A binder to this site on thioredoxin faces a mixed chemical problem. Cysteines, a proline and oily side chains lie among charged groups and exposed backbone, so the binder must cover the nonpolar surface while replacing the hydrogen bonds that polar atoms would otherwise make with water.

Target sequence: MMVNEIKNSQQFEQQVLNSANPVFVDFWAECCGPCRSVSPVVEELSTEYDGKVDFVKINVDENGELAQKYSVFSIPTITIFKNGEVVSQKVGASTKESFKTMIDSALS

Starting nanobody: QVQLQESGGGLVQPGGSLRLSCAASGSVGRFYGAGWYRQPPGKQREWVATIWSGGTTIYADSVKGRFAISRDNAKNTVYLQMNDLKPEDTAVYYCNAQDDNGDSWGQGTQVTVSS

The two are predicted to dock like this:
């Protein structure tokens, strides 16, 4: 698995804000059915973009302040960071192709 | 399909308190998130508070320290305790619940804060 779990704000700073690569962030929680349907798609993408994009997940129940800071009020929410800034955000489950479009835009 | 019904709104003086309730019925899945939004007169609906299934709560800056969201899983009900109410809190308050079938919304309850 190439999707790292962020457990606190220090890991978020190190692995997301200070990353040299764009970072694909999956905001999720336990018992979220749509989050589970997105998970295997994110795993496939993490393999396909290995070395180009970093992939992380953030549990909103464990990281409420991070979720609020980035306006995550519904899950799943996908957020792409580039150079420490949000460049894209998508709320709700979506297709692999939609996520690929988001990622490819951030890489261009 | 989940149906949501808000209650507890009304007219209150500045500095007063109200507790809103949001009861869920119908084909109820387990909520992994619930929240309150409000629509002030002549404005767009705005987010107020969210509670996740793990119990974590988050609040809009305008209501932090005055409002408290909670849930009672046995009653399938979400609450919003509103203290130190101000005229700018006047709005229709809507509850929202998130489950495997998507987001559900109530019909709204009016809260009016006026002297």
């Amino acid at each position: 698995m190439m999707v790292n779990e962020i457990k606190n704000s220090q890991q978020f700073e190190q692995q997301v804000l200070n990353s040299a690569n764009p970072v694909f962030v999956d905001f999720w929680a336990e018992c979220c059915g749509p989050c589970r349907s997105v998970s295997p798609v994110v795993e496939e993408l993490s393999t396909e973009y290995d070395g180009k994009v970093d992939f992380v997940k953030i549990n909103v129940d464990e990281n409420g302040e991070l979720a609020q800071k980035y306006s995550v009020f519904s899950i799943p929410t996908i957020t792409i960071f580039k150079n420490g800034e949000v460049v894209s955000q998508k709320v709700g489950a979506s297709t692999k192709e939609s996520f690929k479009t988001m990622i490819d835009s951030a890489l261009s | 399909q989940v149906q949501l019904q808000e209650s507890g709104g009304g007219l209150v003086q500045p500095g007063g308190s109200l507790r809103l309730s949001c009861a869920a019925s119908g084909s109820v899945g387990r909520f992994y998130g619930a929240g309150w939004y409000r629509q002030p007169p002549g404005k767009q609906r705005e987010w107020v508070a969210t509670i996740w299934s793990g119990g974590t709560t988050i609040y809009a800056d305008s209501v932090k320290g005055r409002f408290a969201i909670s849930r009672d899983n046995a009653k399938n009900t979400v609450y919003l305790q509103m203290n130190d109410l101000k005229p700018e809190d006047t709005a229709v308050y809507y509850c929202n619940a998130q489950d495997d079938n998507g987001d559900s919304w109530g019909q709204g309850t009016q809260v009016t804060v006026s002297s």

All structures and binding outcomes here are computed, and none is measured in the laboratory. Numbering runs sequentially along each chain and follows no antibody scheme. Residues belong to the binder unless marked as the target's. Each design is made from the current lead, which at first is the starting nanobody.

Problem. In CDR2, T56 rests against target D61 and hydrogen-bonds to its backbone, while D103 in CDR3 grazes target S74. Tell me whether T56->N with D103->L affects binding.

Solution. It seems to: predicted binding weakens, and both edits are dropped. No reliable bound structure emerges. Asparagine may fit against target D61 less well than threonine, but the two effects cannot be separated.

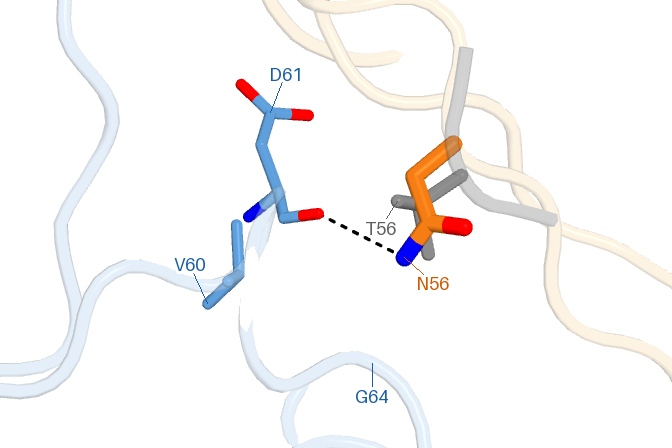
T56->N beside target V60, D61 and G64, with the old side chain gray, the new one orange and the target's residues blue. These views use one predicted model apiece and draw its polar contacts as dashes; the text counts only contacts that most of the models share.

Problem. S53 in CDR2 brushes target E30 and D61, and D100 in CDR3 hydrogen-bonds to the backbone of target G33. Do S53->H and D100->F compromise recognition of the target?

Solution. Yes, predicted recognition is compromised, and the current lead stays. The binder's placement is uncertain, though phenylalanine's inability to accept aspartate's hydrogen bond is a plausible cost.

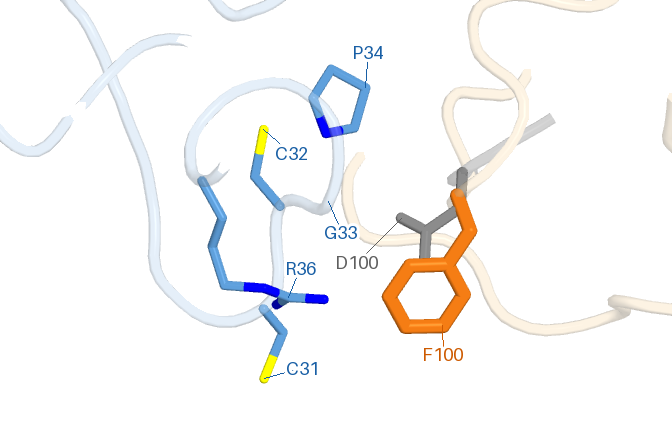
D100->F near target C32, G33, P34 and R36.

Problem. I58 in CDR2 lies against target G64, Q68 and F73, and D100 bonds to the backbone of target G33. Could you tell me whether I58->F with D100->M improves affinity?

Solution. No, predicted affinity drops sharply, and neither edit is kept. With no dependable complex to inspect, we can only infer that a rigid ring may crowd the target helix while methionine forfeits a polar contact.

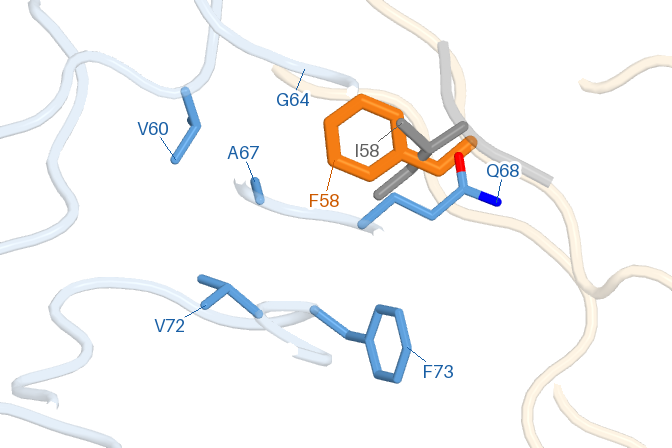
I58->F among target G64, A67, Q68 and F73.

Problem. S53 lightly contacts target E30 and D61, and its CDR2 neighbor G54 uses its backbone to hydrogen-bond to target D61. After S53->R and G54->V, how well does the nanobody bind?

Solution. Probably less well, by the prediction, so both edits are discarded. The new contacts cannot be assigned. Glycine permits backbone angles that valine resists, so the turn facing target D61 may be distorted.

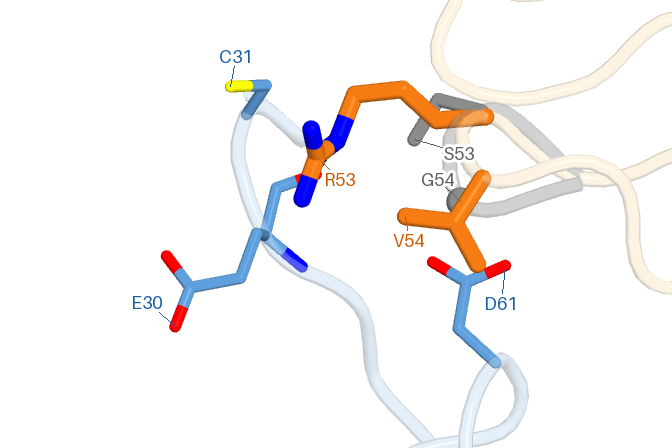
S53->R and G54->V near target E30, C31 and D61.

Problem. W52 in CDR2 spreads across target V60, D61, F73, S74 and I75, while S53 skims target E30 and D61. Do W52->F and S53->G disrupt association?

Solution. No, association is predicted to improve, and this design becomes the current lead. F52 sits against target V60 and A67, G53 grazes target D61, and Q98 loses its bond to the backbone of target F73. These sparser contacts do not explain the gain, though a smaller ring beside a flexible glycine might let the loop settle more comfortably.

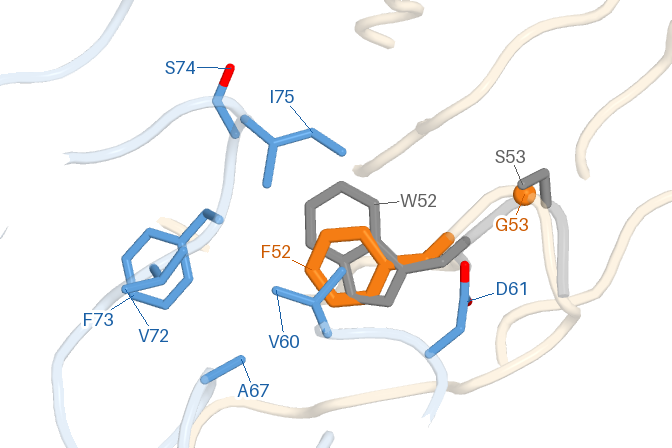
W52->F and S53->G with target V60, D61, A67, F73 and I75.

Problem. T50 in CDR2 just reaches target F73, and F52 leans on target V60 and A67. Tell me whether T50->P with F52->H affects binding.

Solution. It seems to: modelled binding weakens greatly, and the current lead stands. No trustworthy arrangement is found. Proline may disturb the strand leading into the loop, and histidine is probably too polar for this oily patch.

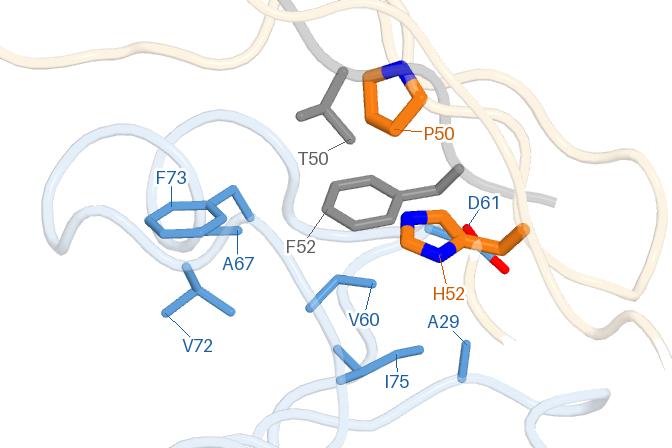
T50->P and F52->H near target V60, A67, F73 and I75.

Problem. T50 makes only glancing contact with target F73, while I58 now rests on target G64 and Q68. Do T50->N and I58->T compromise recognition?

Solution. Yes, severely in the prediction, and both edits are left behind. The complex is too uncertain to read. Threonine keeps isoleucine's branching but offers less nonpolar surface, which may loosen the fit against the target helix.

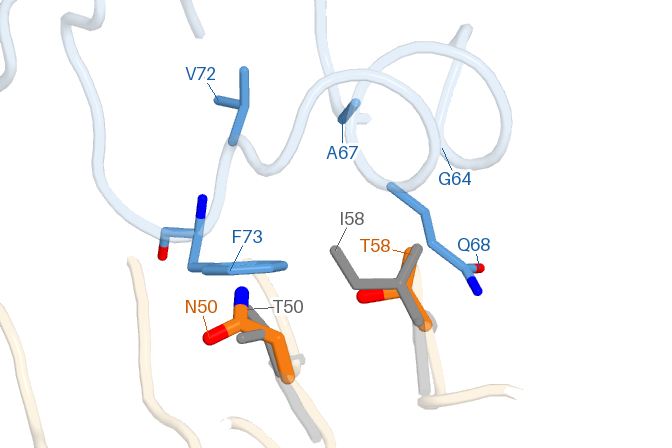
T50->N and I58->T near target G64, Q68 and F73.

Problem. Y32 in CDR1 covers target C31, C32, P34 and I75, and I58 meets target G64 and Q68. Would you tell me whether Y32->T with I58->A improves affinity?

Solution. No, computed affinity falls steeply, and the current lead is unchanged. The binder finds no convincing position. Shrinking both side chains probably removes packing from two separate parts of the site.

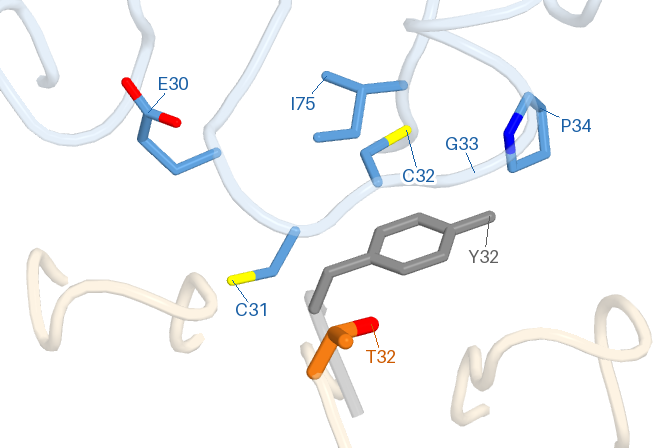
Y32->T, laid onto the earlier design's pose, beside target C31, C32, P34 and I75.

Problem. Y32 lies over target C31, C32, P34 and I75, while Q98 in CDR3 touches and hydrogen-bonds to target S74. After Y32->M and Q98->Y, how well does the nanobody bind?

Solution. It is expected to bind less well, so neither edit stays. M32 only brushes target G33, and Y98 scarcely reaches target S74 and I75. T50 gains a bond to the backbone of target F73, but D100 loses its bond to target G33. A flexible methionine seems a poor replacement for a flat ring, although losing the bond to target S74 may matter too.

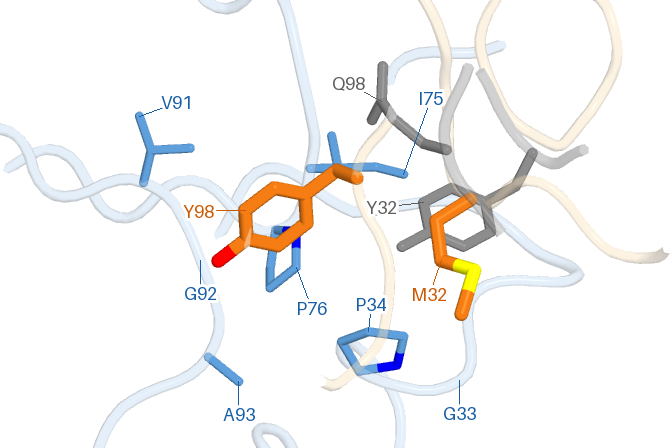
Y32->M and Q98->Y near target G33, P34 and I75.

Problem. The binder's G33, in CDR1, has no lasting contact with the target, and Q98 rests on target S74 with a hydrogen bond. Do G33->A and Q98->E disrupt association?

Solution. No, modelled association is promoted, and both edits enter the current lead. E98 keeps the contacts with target S74, and A33 still makes no steady contact. Framework Y37 and T50 now press on target F73, and T50 bonds to its backbone, while I58 leaves target G64. The benefit may be indirect, with one or both edits adjusting how the binder sits around target F73.

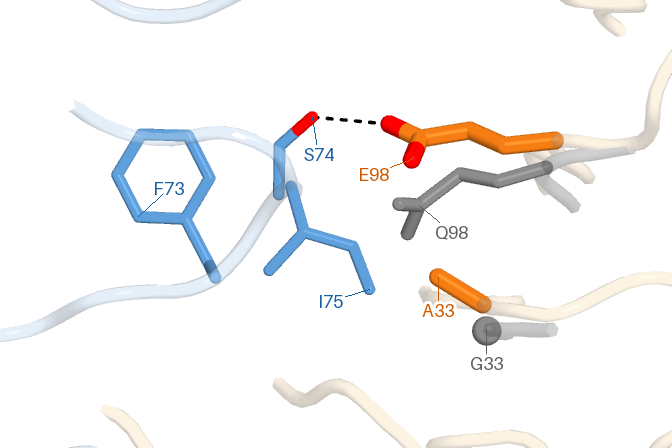
G33->A and Q98->E with target F73, S74 and I75.

Problem. G53 grazes target D61, and the backbone of Y59 in CDR2 hydrogen-bonds to target Q68. Tell me whether G53->L with Y59->F affects binding.

Solution. It doesn't appear to: predicted binding is about the same, and the current lead is retained. F59 preserves the backbone bond, which needs no hydroxyl. L53 reaches target C31, but Y37 and F52 lose their packing against target F73, so gain and loss may cancel.

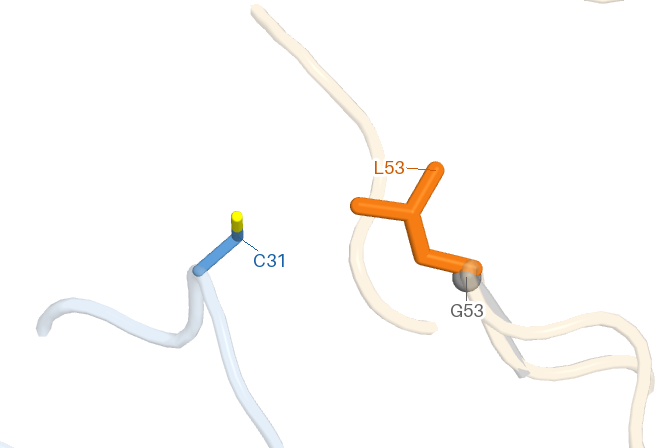
G53->L beside target C31.

Problem. G54 bonds through its backbone to target D61, and T56 lies against that same aspartate, bonding to its backbone and side chain. Do G54->P and T56->L compromise recognition?

Solution. Yes, computed recognition suffers badly, and the edits are rejected. No credible complex results, but chemistry suggests a reason: proline has no backbone NH and leucine no hydroxyl, leaving the target's carboxylate short of donors.

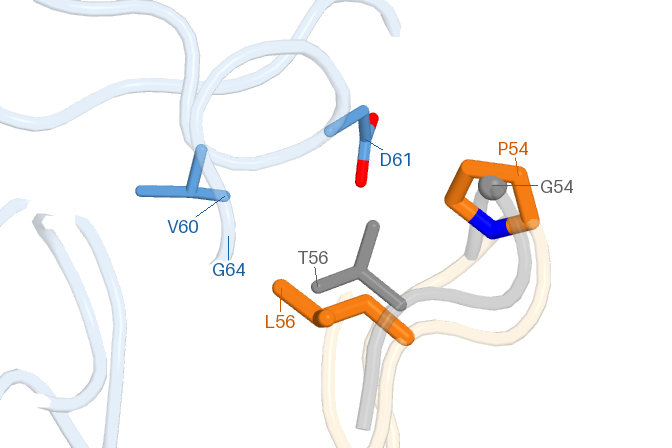
G54->P and T56->L near target V60, D61 and G64.

Problem. Y32 covers target C31, C32, P34 and I75, and I58 now contacts target A67, Q68 and F73. I'd be obliged if you could tell me whether Y32->S with I58->G improves affinity.

Solution. No, predicted affinity drops a long way, and the current lead holds. S32 retains only target C32, and G58 hardly reaches target F73. The binder shifts: R30 and D100 meet target C31, and D99 forms a backbone-to-backbone bond with target G33. Meanwhile Y37 leaves target F73, and T56 loses hydrogen bonds to target D61. The two larger side chains probably help keep these other contacts aligned.

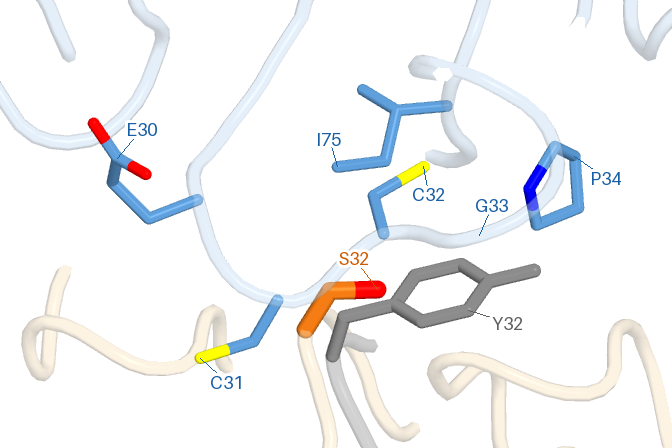
Y32->S beside target C31, C32, P34 and I75.

Problem. Y32 sits on the target's cysteine pair, P34 and I75, and I58 on target A67, Q68 and F73. After Y32->D and I58->P, how well does the nanobody bind?

Solution. Far less well, according to the prediction, and neither edit is carried forward. The bound geometry is unresolved. Aspartate would be costly to bury against a nonpolar patch, and proline may strain the binder's strand.

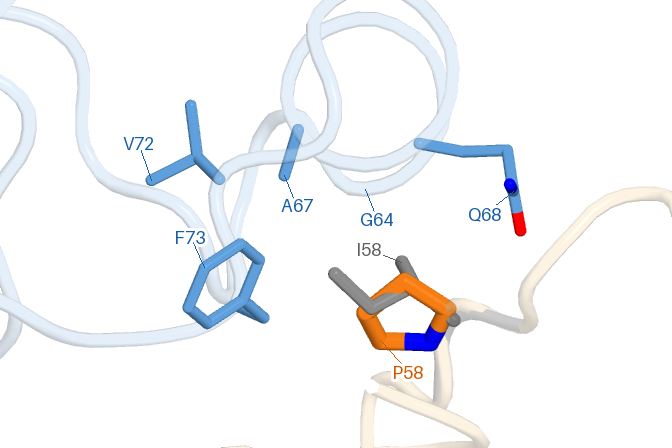
I58->P, laid onto the earlier design's pose, near target A67, Q68, V72 and F73.

Problem. G53 and G55, both in the CDR2 turn, make only faint contact with target D61. Do G53->L and G55->W disrupt association?

Solution. Yes, predicted association is heavily disrupted, and the current lead remains. No firm placement emerges. Leucine at 53 is tolerated alongside Y59->F, so suspicion falls on tryptophan at 55, or on having two bulky residues in one tight turn.

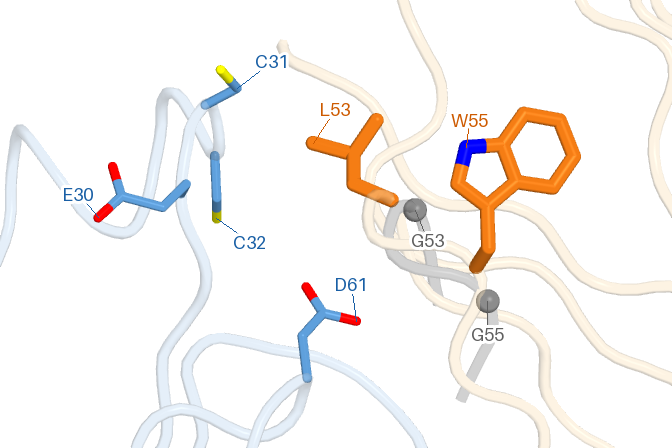
G53->L and G55->W near target E30, C31, C32 and D61.

Problem. A34 in CDR1 has no persistent target contact, and G53 skims target D61. Tell me whether A34->S with G53->A affects binding.

Solution. It seems to: predicted binding improves, and this design becomes the current lead. Neither edited residue gains a contact. Elsewhere, I58 adds target V72 and framework K64 meets target Q68, while packing is lost between Y37 and target F73 and between E98 and target S74. A subtle change in loop shape is plausible, but the contacts give no direct explanation.

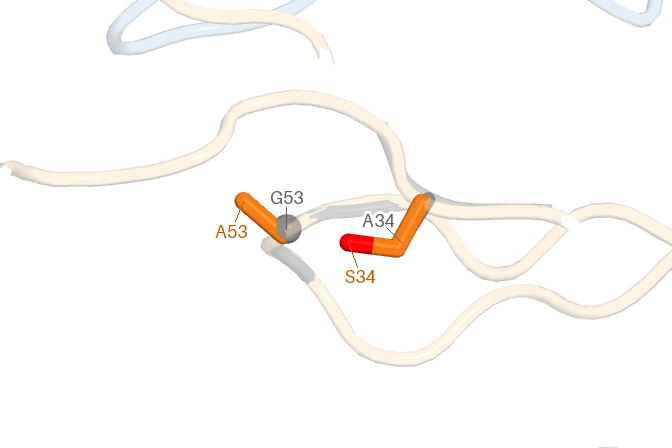
A34->S and G53->A, with no target residue close enough to be drawn.

Problem. Y32 rests on target C31, C32, P34 and I75, and E98 hydrogen-bonds to target S74. Do Y32->V and E98->Q compromise recognition?

Solution. Yes, modelled recognition is far poorer, and the edits are dropped. V32 reaches only target C32 and I75, although Q98 bonds to target S74 and the backbone of target I75. W47 gains target Q68 as K64 loses it, I58 trades target V72 for target G64, and T50 loses its bond to target F73. R30 also nears the like-charged target R36. Lost aromatic cover and this repulsion probably outweigh the added hydrogen bond.

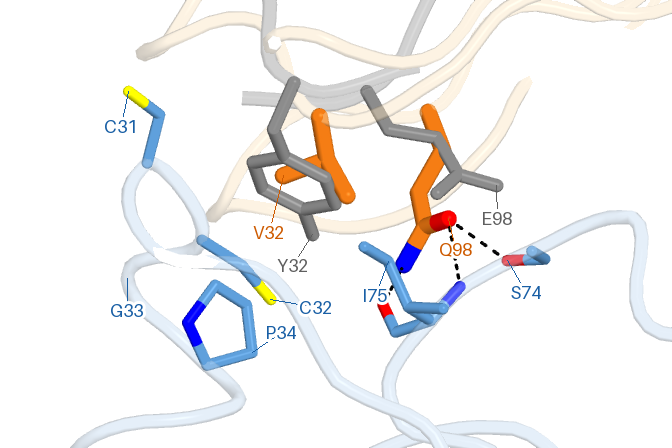
Y32->V and E98->Q with target C31, C32, P34, S74 and I75.

The best design overall carries G33->A, A34->S, W52->F, S53->A and Q98->E. Its predicted binding is far better than the starting nanobody's, with moderate confidence in the modelled interface.

Final sequence: QVQLQESGGGLVQPGGSLRLSCAASGSVGRFYASGWYRQPPGKQREWVATIFAGGTTIYADSVKGRFAISRDNAKNTVYLQMNDLKPEDTAVYYCNAEDDNGDSWGQGTQVTVSS

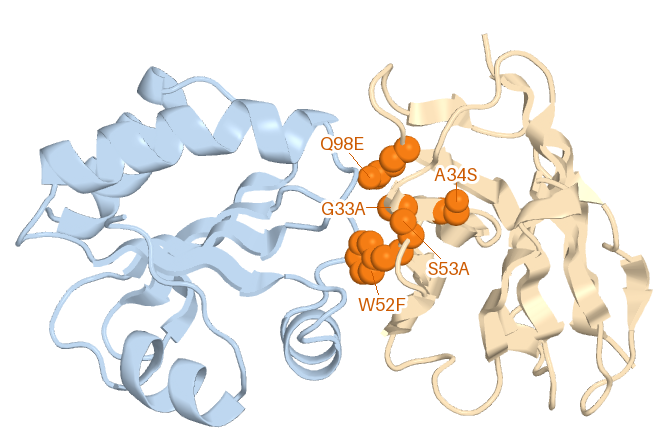
The whole final complex, with the target pale blue, the binder pale orange and the side chains that differ from the start as orange spheres.

The predictions favor a binder that covers three largely nonpolar patches: an aromatic Y32 over target C31, C32, P34 and I75, a medium-sized ring at F52 against target V60 and I75, and a branched, oily I58 against target A67, Q68, V72 and F73. W47 and T50 add cover on target F73, while R30 and K64 lean on target C31 and Q68, respectively.

Around these patches, they favor well-placed polar partners. The G54 backbone and T56 hold target D61, the Y59 backbone bonds to target Q68, T50 to the backbone of target F73, and E98 to target S74. An acidic D100 bonds to the backbone of target G33 and forms a salt bridge with target R36. Small residues at binder positions 33, 34 and 53 appear to support this arrangement.

The predictions disfavor designs that remove the ring at 32, replace I58, give up T56 or D100, crowd the glycines at 54 and 55, or put proline into CDR2. Because the edits all come in pairs, these preferences are inferences, best supported at positions 32 and 58, where many different substitutions point the same way.